Tuning a minibinder against a Microbacterium NIPSNAP protein

The target is a NIPSNAP domain-containing protein from Microbacterium.

Target sequence: MITCVVTYTIDPDEIDAFEEFARAWMRLVDDHGGRHHGYFLPSEGASDQALALFTFPSLADYEVYRKGFGVDPQFIEADRIRDESGCVLRYERTFMRPLLPTGLDPED

Starting binder sequence: SKEEIRRKAVEARKEMFDELKKVLDEDEYHEVYYILDDAFLSGSASVVLDAMEELIDEYDLSDDAKEILEKAKELFEKFAEEAGGSGGYYLFN

Predicted structure:
């Protein structure tokens, strides 16, 4: 299992567009062999920081998923929300090995 | 204004990708898109310009694709200069 950690700097004035973008990307990940843990939006503290966490069985499975970027109509539509609103100012993607609690939830 | 430059940069980026899609096959276009979109979302004008230069100089792209990238690179260099330098953070988004 590999976890993709995405940190965002967002425009707080475009939070509604960012939520629409995030909902689209949660569906895209789930539909393309991943499992999305969700987006984590500003509450208290910095108003311009957000986080997304999702997993794939392997980096090879992630590479299959990313083949849709820029070419699949659903991926293009999700990117249109970001590009037209300017809600995402920057992001950073990191791949991490998950270390999960033992014996709490024996998920397959 | 910086807002006006940002608007022009977003439109120029869309036009660049539309033109690249016409001259690249799907696998080539996907790789170029992935590199450039990631660079645009770094939030750094210099990262974008460096990625364009690397694609022009170090990738085996057709002359048509290289010409599109060179025209785009010149245009984004002008946008960065108009906004006060290559450190035009968030300028292209």
């Amino acid at each position: 299992m590999i976890t993709c950690v995405v940190t965002y700097t967002i425009d707080p004035d475009e939070i509604d567009a960012f939520e629409e973008f995030a909902r689209a990307w949660m569906r895209l990940v789930d539909d393309h062999g991943g499992r999305h843990h969700g987006y984590f939006l500003p509450s208290e503290g910095a108003s311009d920081q957000a986080l997304a966490l999702f997993t794939f069985p392997s980096l090879a499975d992630y590479e299959v998923y990313r083949k849709g970027f820029g070419v699949d109509p659903q991926f293009i539509e999700a990117d249109r929300i970001r590009d037209e609103s300017g809600c995402v100012l920057r992001y950073e993607r990191t791949f991490m090995r998950p270390l999960l609690p033992t014996g709490l939830d024996p998920e397959d | 204004s910086k807002e006006e430059i940002r608007r022009k940069a977003v439109e120029a980026r869309k036009e660049m990708f539309d033109e690249l899609k016409k001259v690249l096959d799907e696998d080539e276009y996907h790789e170029v898109y992935y590199i450039l979109d990631d660079a645009f979302l770094s939030g750094s004008a210099s990262v974008v310009l460096d990625a364009m230069e690397e694609l022009i100089d170090e990738y085996d792209l057709s002359d048509d694709a290289k010409e599109i990238l060179e025209k785009a690179k010149e245009l984004f260099e002008k946008f960065a200069e108009e906004a006060g330098g290559s450190g035009g953070y968030y300028l292209f988004n």

Every structure and every shift in binding described here comes from computation, not experiment.

Problem: Round 1 gives the binder Tyr34Gln and Leu41Asp in helix 2, plus Val47Ala in helix 3. How does it respond?

Solution: The predicted loss is large, and the binder can no longer be placed reliably. Tyr34 had hydrogen-bonded to target Tyr62 and Arg93, Leu41 had rested against target Arg82 and Tyr91, and Val47 had no lasting contact. Trading two bulky side chains for smaller polar ones may strip away packing, though their effects cannot be separated. The starting design remains the current lead.

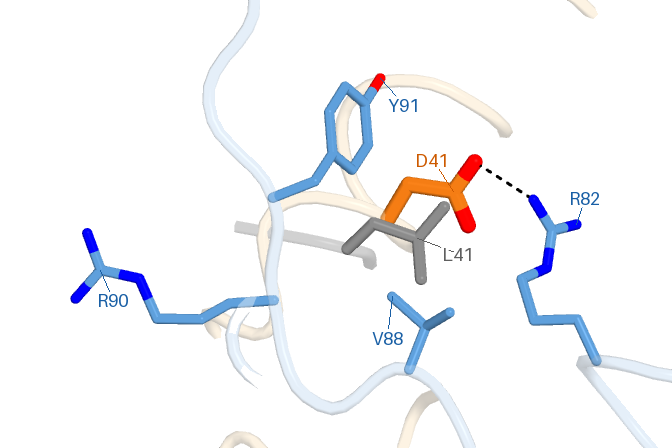
Leu41Asp, with the old side chain in gray, the new one in orange, and target Arg82, Val88, Arg90 and Tyr91 in blue. Only one of the repeated predictions is pictured each time, with dashes for its possible hydrogen bonds; the text counts only contacts that most of the models share.

Problem: What happens in round 2, when Tyr34Gln comes with Asp37Trp in helix 2 and Gly43Ala in the following loop?

Solution: Computed binding goes down sharply, leaving no dependable pose. The Tyr34 ring that lay against target Arg66, Phe69 and Arg93 is gone, as is the charge that paired Asp37 with target Arg82. Either could matter, while Gly43 had only grazed the target.

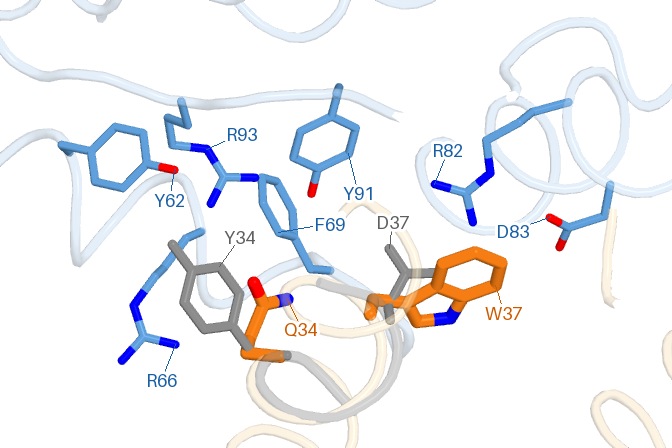
Tyr34Gln and Asp37Trp, overlaid on the earlier pose, near target Tyr62, Arg66, Phe69, Arg82 and Arg93.

Problem: Round 3 tries Tyr89Gln alone, in the binder's C-terminal tail. What follows?

Solution: The modelled interface improves, and this variant becomes the current lead. Neither side chain holds a steady contact with the target. Elsewhere, binder His30 gains a hydrogen bond to the backbone of target Phe69, but the contacts offer no direct explanation.

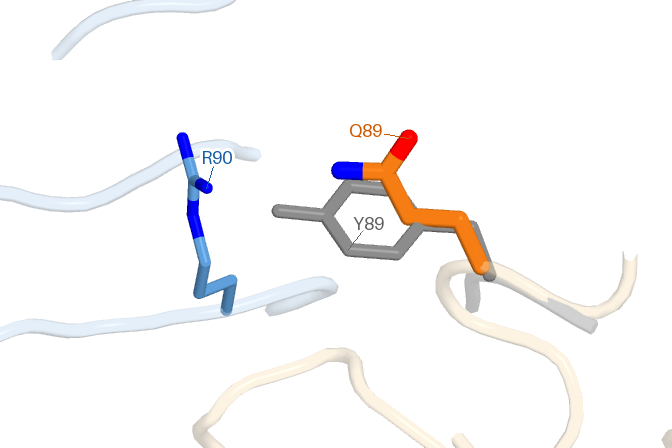
Tyr89Gln, shown with target Arg90.

Problem: Next along the tail, what does Tyr90Glu do in round 4?

Solution: It brings a large predicted loss, and the binding pose becomes uncertain. Tyr90 had covered target Thr9, Leu89 and Arg90. Glutamate might seem a good partner for that arginine, but the patch probably favors a broad ring that can also shield the leucine.

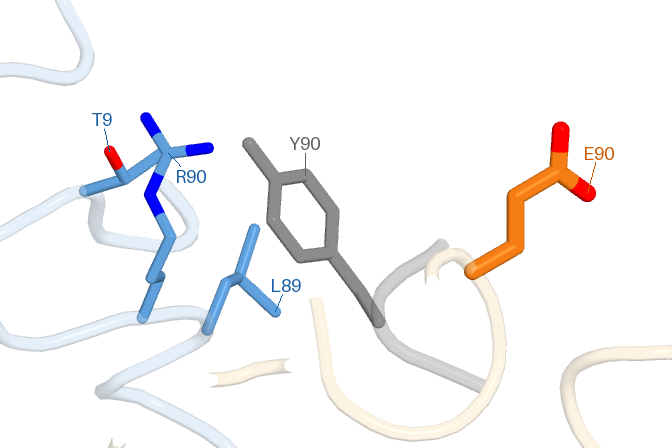
Tyr90Glu beside target Thr9, Leu89 and Arg90.

Problem: Round 5 puts Leu41Ile and Ser42Ile at the end of helix 2 and Gln89Arg in the tail. How does the trio fare?

Solution: The predicted effect is strongly negative, with no trustworthy complex. Leu41 had shared a backbone hydrogen bond with target Tyr91, Ser42 had just brushed target Arg90, and Gln89 had no stable partner. Isoleucine branches close to the backbone and might crowd this junction, but no mutation is tested alone.

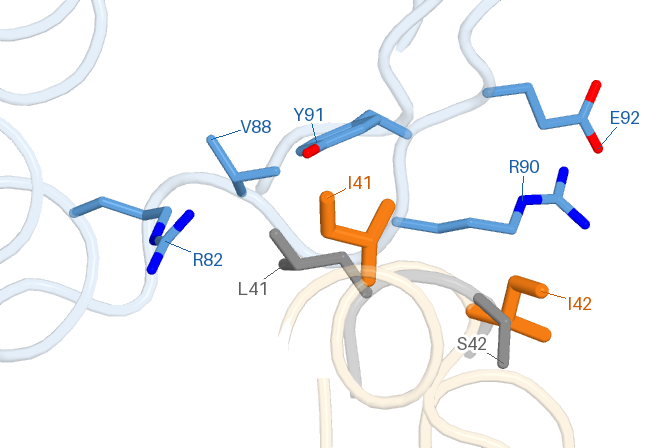
Leu41Ile and Ser42Ile, superimposed on the earlier pose, with target Arg82, Arg90 and Tyr91.

Problem: What comes of round 6, with Val10Lys in helix 1 and Asp37Thr and Asp38Met in helix 2?

Solution: Computed binding falls steeply, and no convincing pose emerges. Val10 had no regular contact, but Asp37 and Asp38 had formed salt bridges with target Arg82 and Arg93, respectively. Removing both acids may leave those arginines short of polar partners.

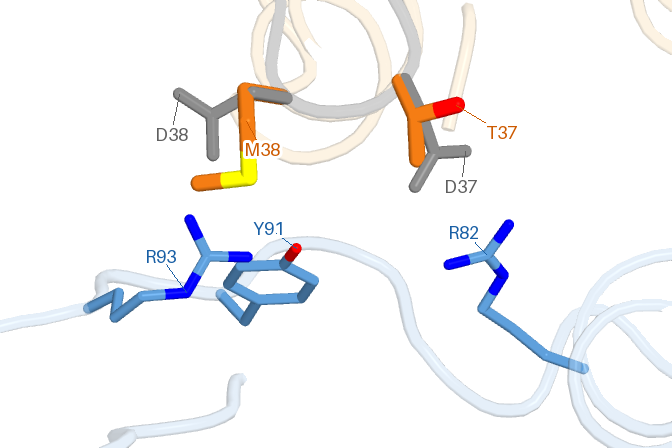
Asp37Thr and Asp38Met, laid over the earlier pose, facing target Arg82, Tyr91 and Arg93.

Problem: Round 7 pairs Glu26Asp with Asp38Gln, both in helix 2. Which way does the prediction move?

Solution: The predicted gain is large, and both mutations enter the current lead. Binder residue 26 leans on target Val71 before and after. Gln38 exchanges the salt bridge to target Arg93 for a hydrogen bond, packs against that arginine and target Tyr91, and adds a backbone hydrogen bond with the tyrosine. Binder Asp37 also engages target Tyr91, and binder Lys21 reaches the backbone of target Gly70. The longer, neutral amide plausibly fits this strand better, although the two mutations share the credit.

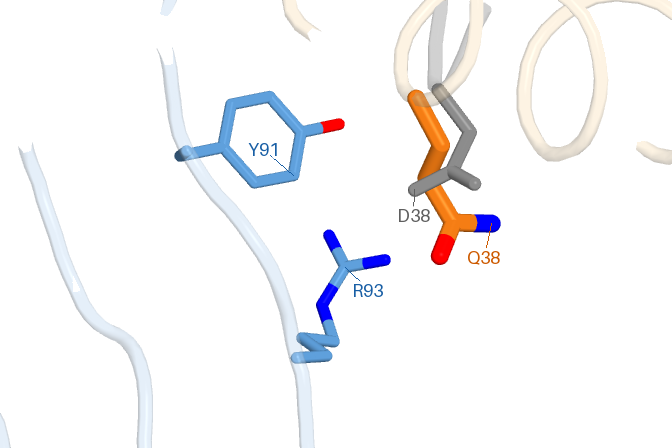
Asp38Gln with target Tyr91 and Arg93.

Problem: In round 8, Glu74Lys reverses a charge on helix 4. What is the effect?

Solution: Computed binding is essentially unchanged. Neither residue has a steady target contact, so the charge here probably matters little. The mutation is not kept.

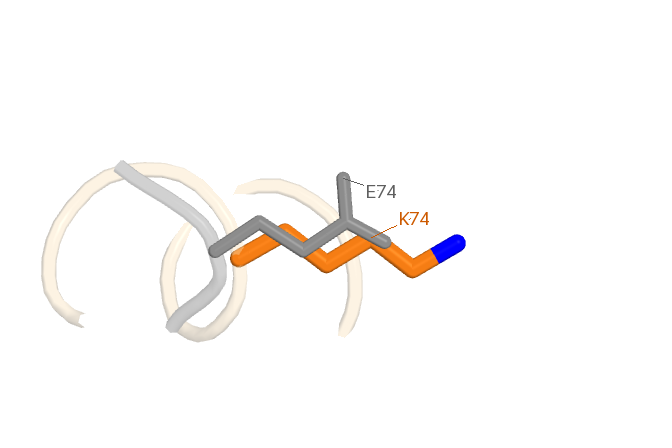
Glu74Lys, with no target residue near enough to draw.

Problem: Round 9 shrinks three side chains through His30Ser and Leu41Gly in helix 2 and Ala72Gly in helix 4. What results?

Solution: The predicted effect is about neutral, and the current lead stands. Ser30 gives up most of histidine's packing but hydrogen-bonds to the backbone of target Arg66, Lys67 and Phe69. Gly41 loses leucine's packing yet keeps the backbone bond to target Tyr91, which needs no side chain. Binder residue 72 has no steady contact either way. A salt bridge gained between binder Arg13 and target Asp83 may help offset the losses.

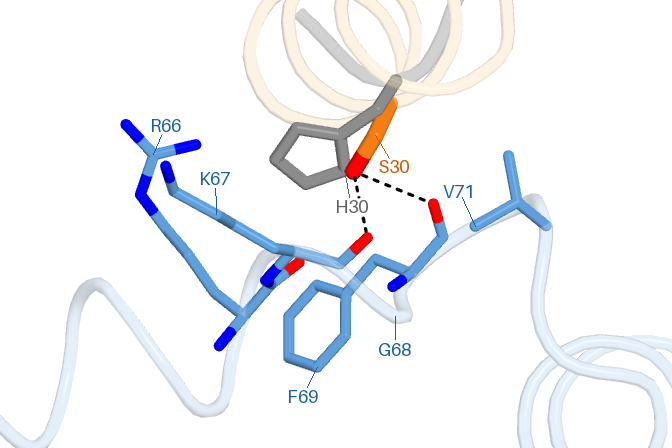
His30Ser among target Arg66, Lys67, Phe69 and Val71.

Problem: How does helix 2 take Tyr33Ile together with Ser42Tyr in round 10?

Solution: The modelled interface deteriorates badly, and the binder's placement is unclear. Tyr33 had lain against target Phe69 and Gly70 while hydrogen-bonding to target Asp79, a bond isoleucine's side chain cannot make. Ser42 had only skimmed the surface, so a large ring there could also be at fault.

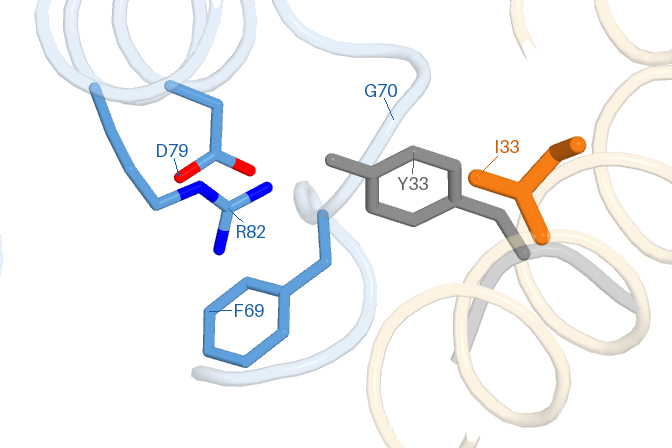
Tyr33Ile, mapped onto the earlier pose, with target Phe69, Gly70, Asp79 and Arg82.

Problem: Round 11 repeats His30Ser and Leu41Gly, now with Asn93Met at the tip of the tail. How does this set compare?

Solution: Computed binding goes up, and all three join the current lead. Ser30 bonds to the backbone of target Lys67 and Phe69, and Gly41 retains its backbone bond. Whereas Asn93 hardly met the target, Met93 settles against target Arg82, Val88 and Tyr91, two of which Leu41 used to cover. Comparison with round 9 suggests that this flexible, nonpolar side chain supplies the gain, though the absence of Ala72Gly could contribute.

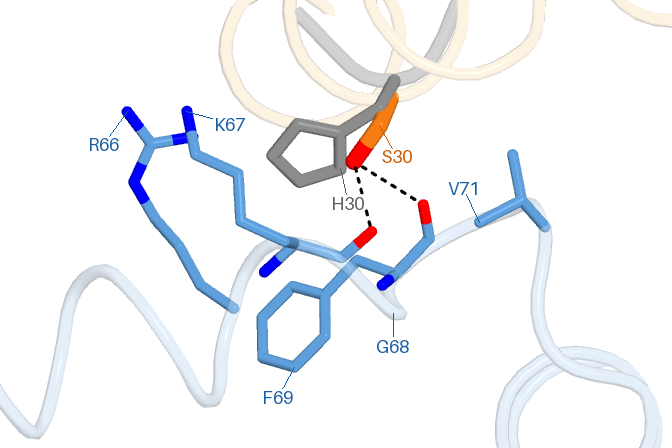
His30Ser alongside target Arg66, Lys67, Gly68, Phe69 and Val71.

Problem: What does Tyr33Gln, in the middle of helix 2, do by itself in round 12?

Solution: A large predicted loss follows. Gln33 still touches target Gly70, but loses the packing on target Phe69 and the hydrogen bonds to target Asp79 and Arg82. A polar tip seems insufficient without tyrosine's reach and flat surface.

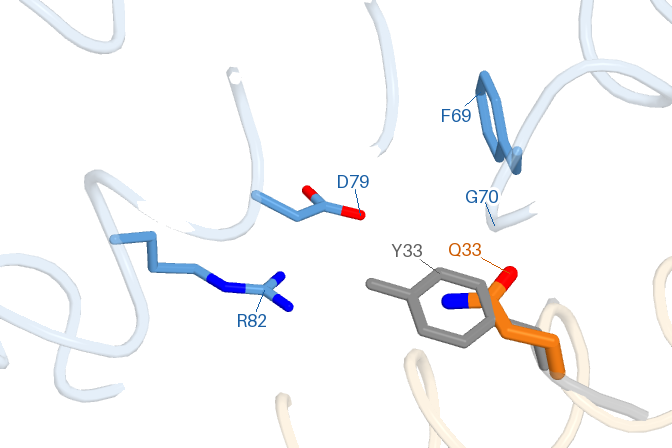
Tyr33Gln near target Phe69, Gly70, Asp79 and Arg82.

Problem: Round 13 combines Lys21Glu in helix 1 with Ser30Ala and Tyr34Val in helix 2. Where does that leave the design?

Solution: Computed binding drops far below that of the current lead. Glu21 and Ala30 lose their predecessors' hydrogen bonds to the target backbone. Val34 contacts only target Arg66, whereas tyrosine also reached target Tyr62, Phe69 and Arg93. Each mutation removes a hydrogen-bond donor, so the damage may be shared.

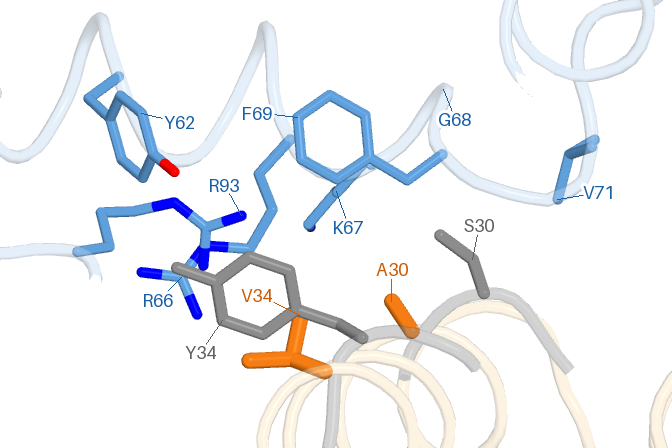
Tyr34Val and Ser30Ala with target Tyr62, Arg66, Lys67, Phe69 and Arg93.

Problem: Round 14 makes one mutation in helix 1, Arg13His. What is the outcome?

Solution: The predicted effect is negative. Arg13 had formed a salt bridge with target Asp83, and histidine, shorter and mostly uncharged, finds no lasting partner. Binder Tyr90 also loses its packing, so the cost may extend beyond the missing charge pair.

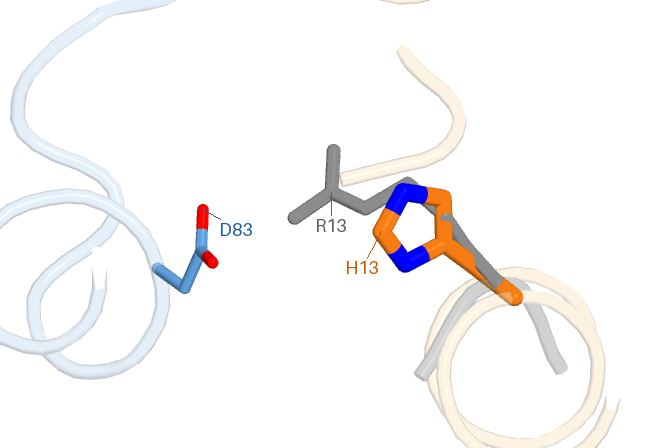
Arg13His and target Asp83.

Problem: What about round 15, with Glu15Ala in helix 1 and Glu31Asp and Ile35Val in helix 2?

Solution: Predicted binding holds roughly level, and none is carried forward. Asp31 preserves the salt bridge to target Arg66 and adds one to target Lys67, while binder positions 15 and 35 still lack steady contacts. Binder Ser30 loses its bonds to the target backbone, perhaps cancelling the benefit.

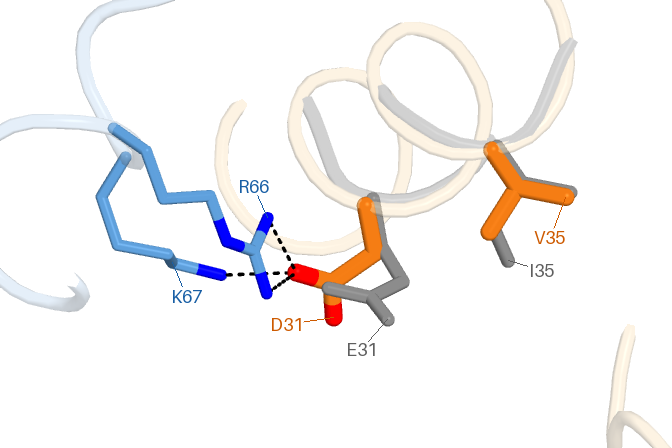
Glu31Asp and Ile35Val, shown with target Arg66 and Lys67.

Problem: Round 16 places a positive charge on helix 2 with Tyr33Lys. How is it received?

Solution: The modelled interface deteriorates severely. Lys33 still lies against target Phe69 and Gly70 and even forms a salt bridge with target Asp79, but its charge sits close to target Arg82. Tyrosine's neutral hydroxyl bonded to both the acid and the base, which likely suits this mixed site better.

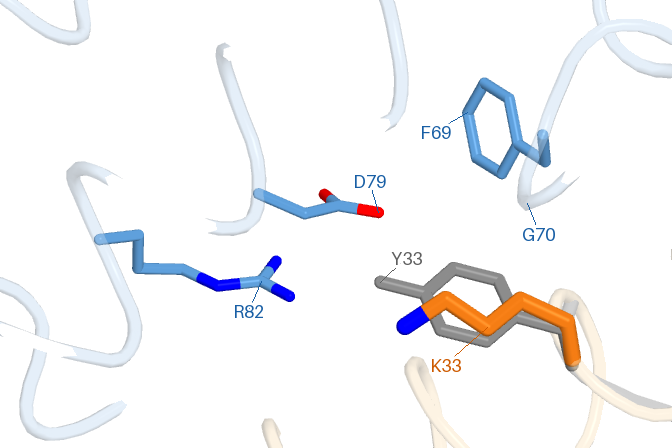
Tyr33Lys amid target Phe69, Gly70, Asp79 and Arg82.

Problem: In round 17, Tyr29His swaps one ring for another early in helix 2. What changes?

Solution: Computed binding stays much the same, so the current lead is retained. His29 rests on target Gly70 as tyrosine did and adds a hydrogen bond to its backbone. Binder Lys21 and Ser30 lose their bonds to that stretch, suggesting an even trade.

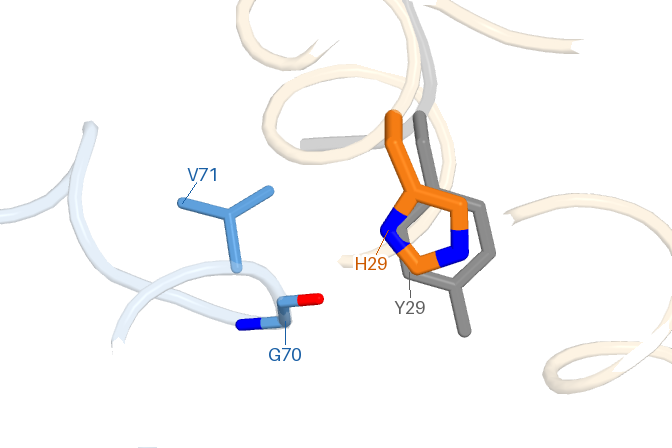
Tyr29His next to target Gly70 and Val71.

The best design overall is the one from round 11, a large predicted gain over the start with a confidently modelled interface. It carries Glu26Asp, His30Ser, Asp38Gln, Leu41Gly, Tyr89Gln and Asn93Met.

Final binder sequence: SKEEIRRKAVEARKEMFDELKKVLDDDEYSEVYYILDQAFGSGSASVVLDAMEELIDEYDLSDDAKEILEKAKELFEKFAEEAGGSGGQYLFM

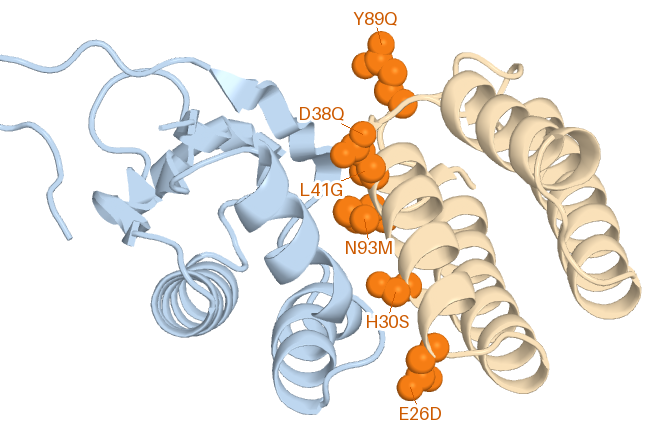
The whole final complex, with the target in pale blue, the binder in pale orange, and side chains that differ from the start as orange spheres.

The predictions favor a binder built around helix 2, with tyrosines at 33 and 34 that combine ring packing with hydrogen bonds. The evidence is firmest for Tyr33, since Tyr34 changes only alongside other residues. Around them, the favored design has acids at 31 and 37 for target Arg66 and Arg82, and glutamine at 38 for target Tyr91 and Arg93. Binder positions 30 and 41 can be small, with serine and glycine still bonding to the target backbone. Beyond that helix, the models prefer arginine at 13 for target Asp83, tyrosine at 90 over target Thr9, Leu89 and Arg90, and probably methionine at 93 against target Arg82, Val88 and Tyr91.

The same predictions argue against replacing binder Tyr33, Tyr34 or Tyr90 with smaller or charged residues, shortening Arg13 and, less certainly, adding bulk at 42 or removing the acid at 37. On this target, they favor a neutral polar group at binder position 33, where an acid and a base lie side by side, even over a new salt bridge.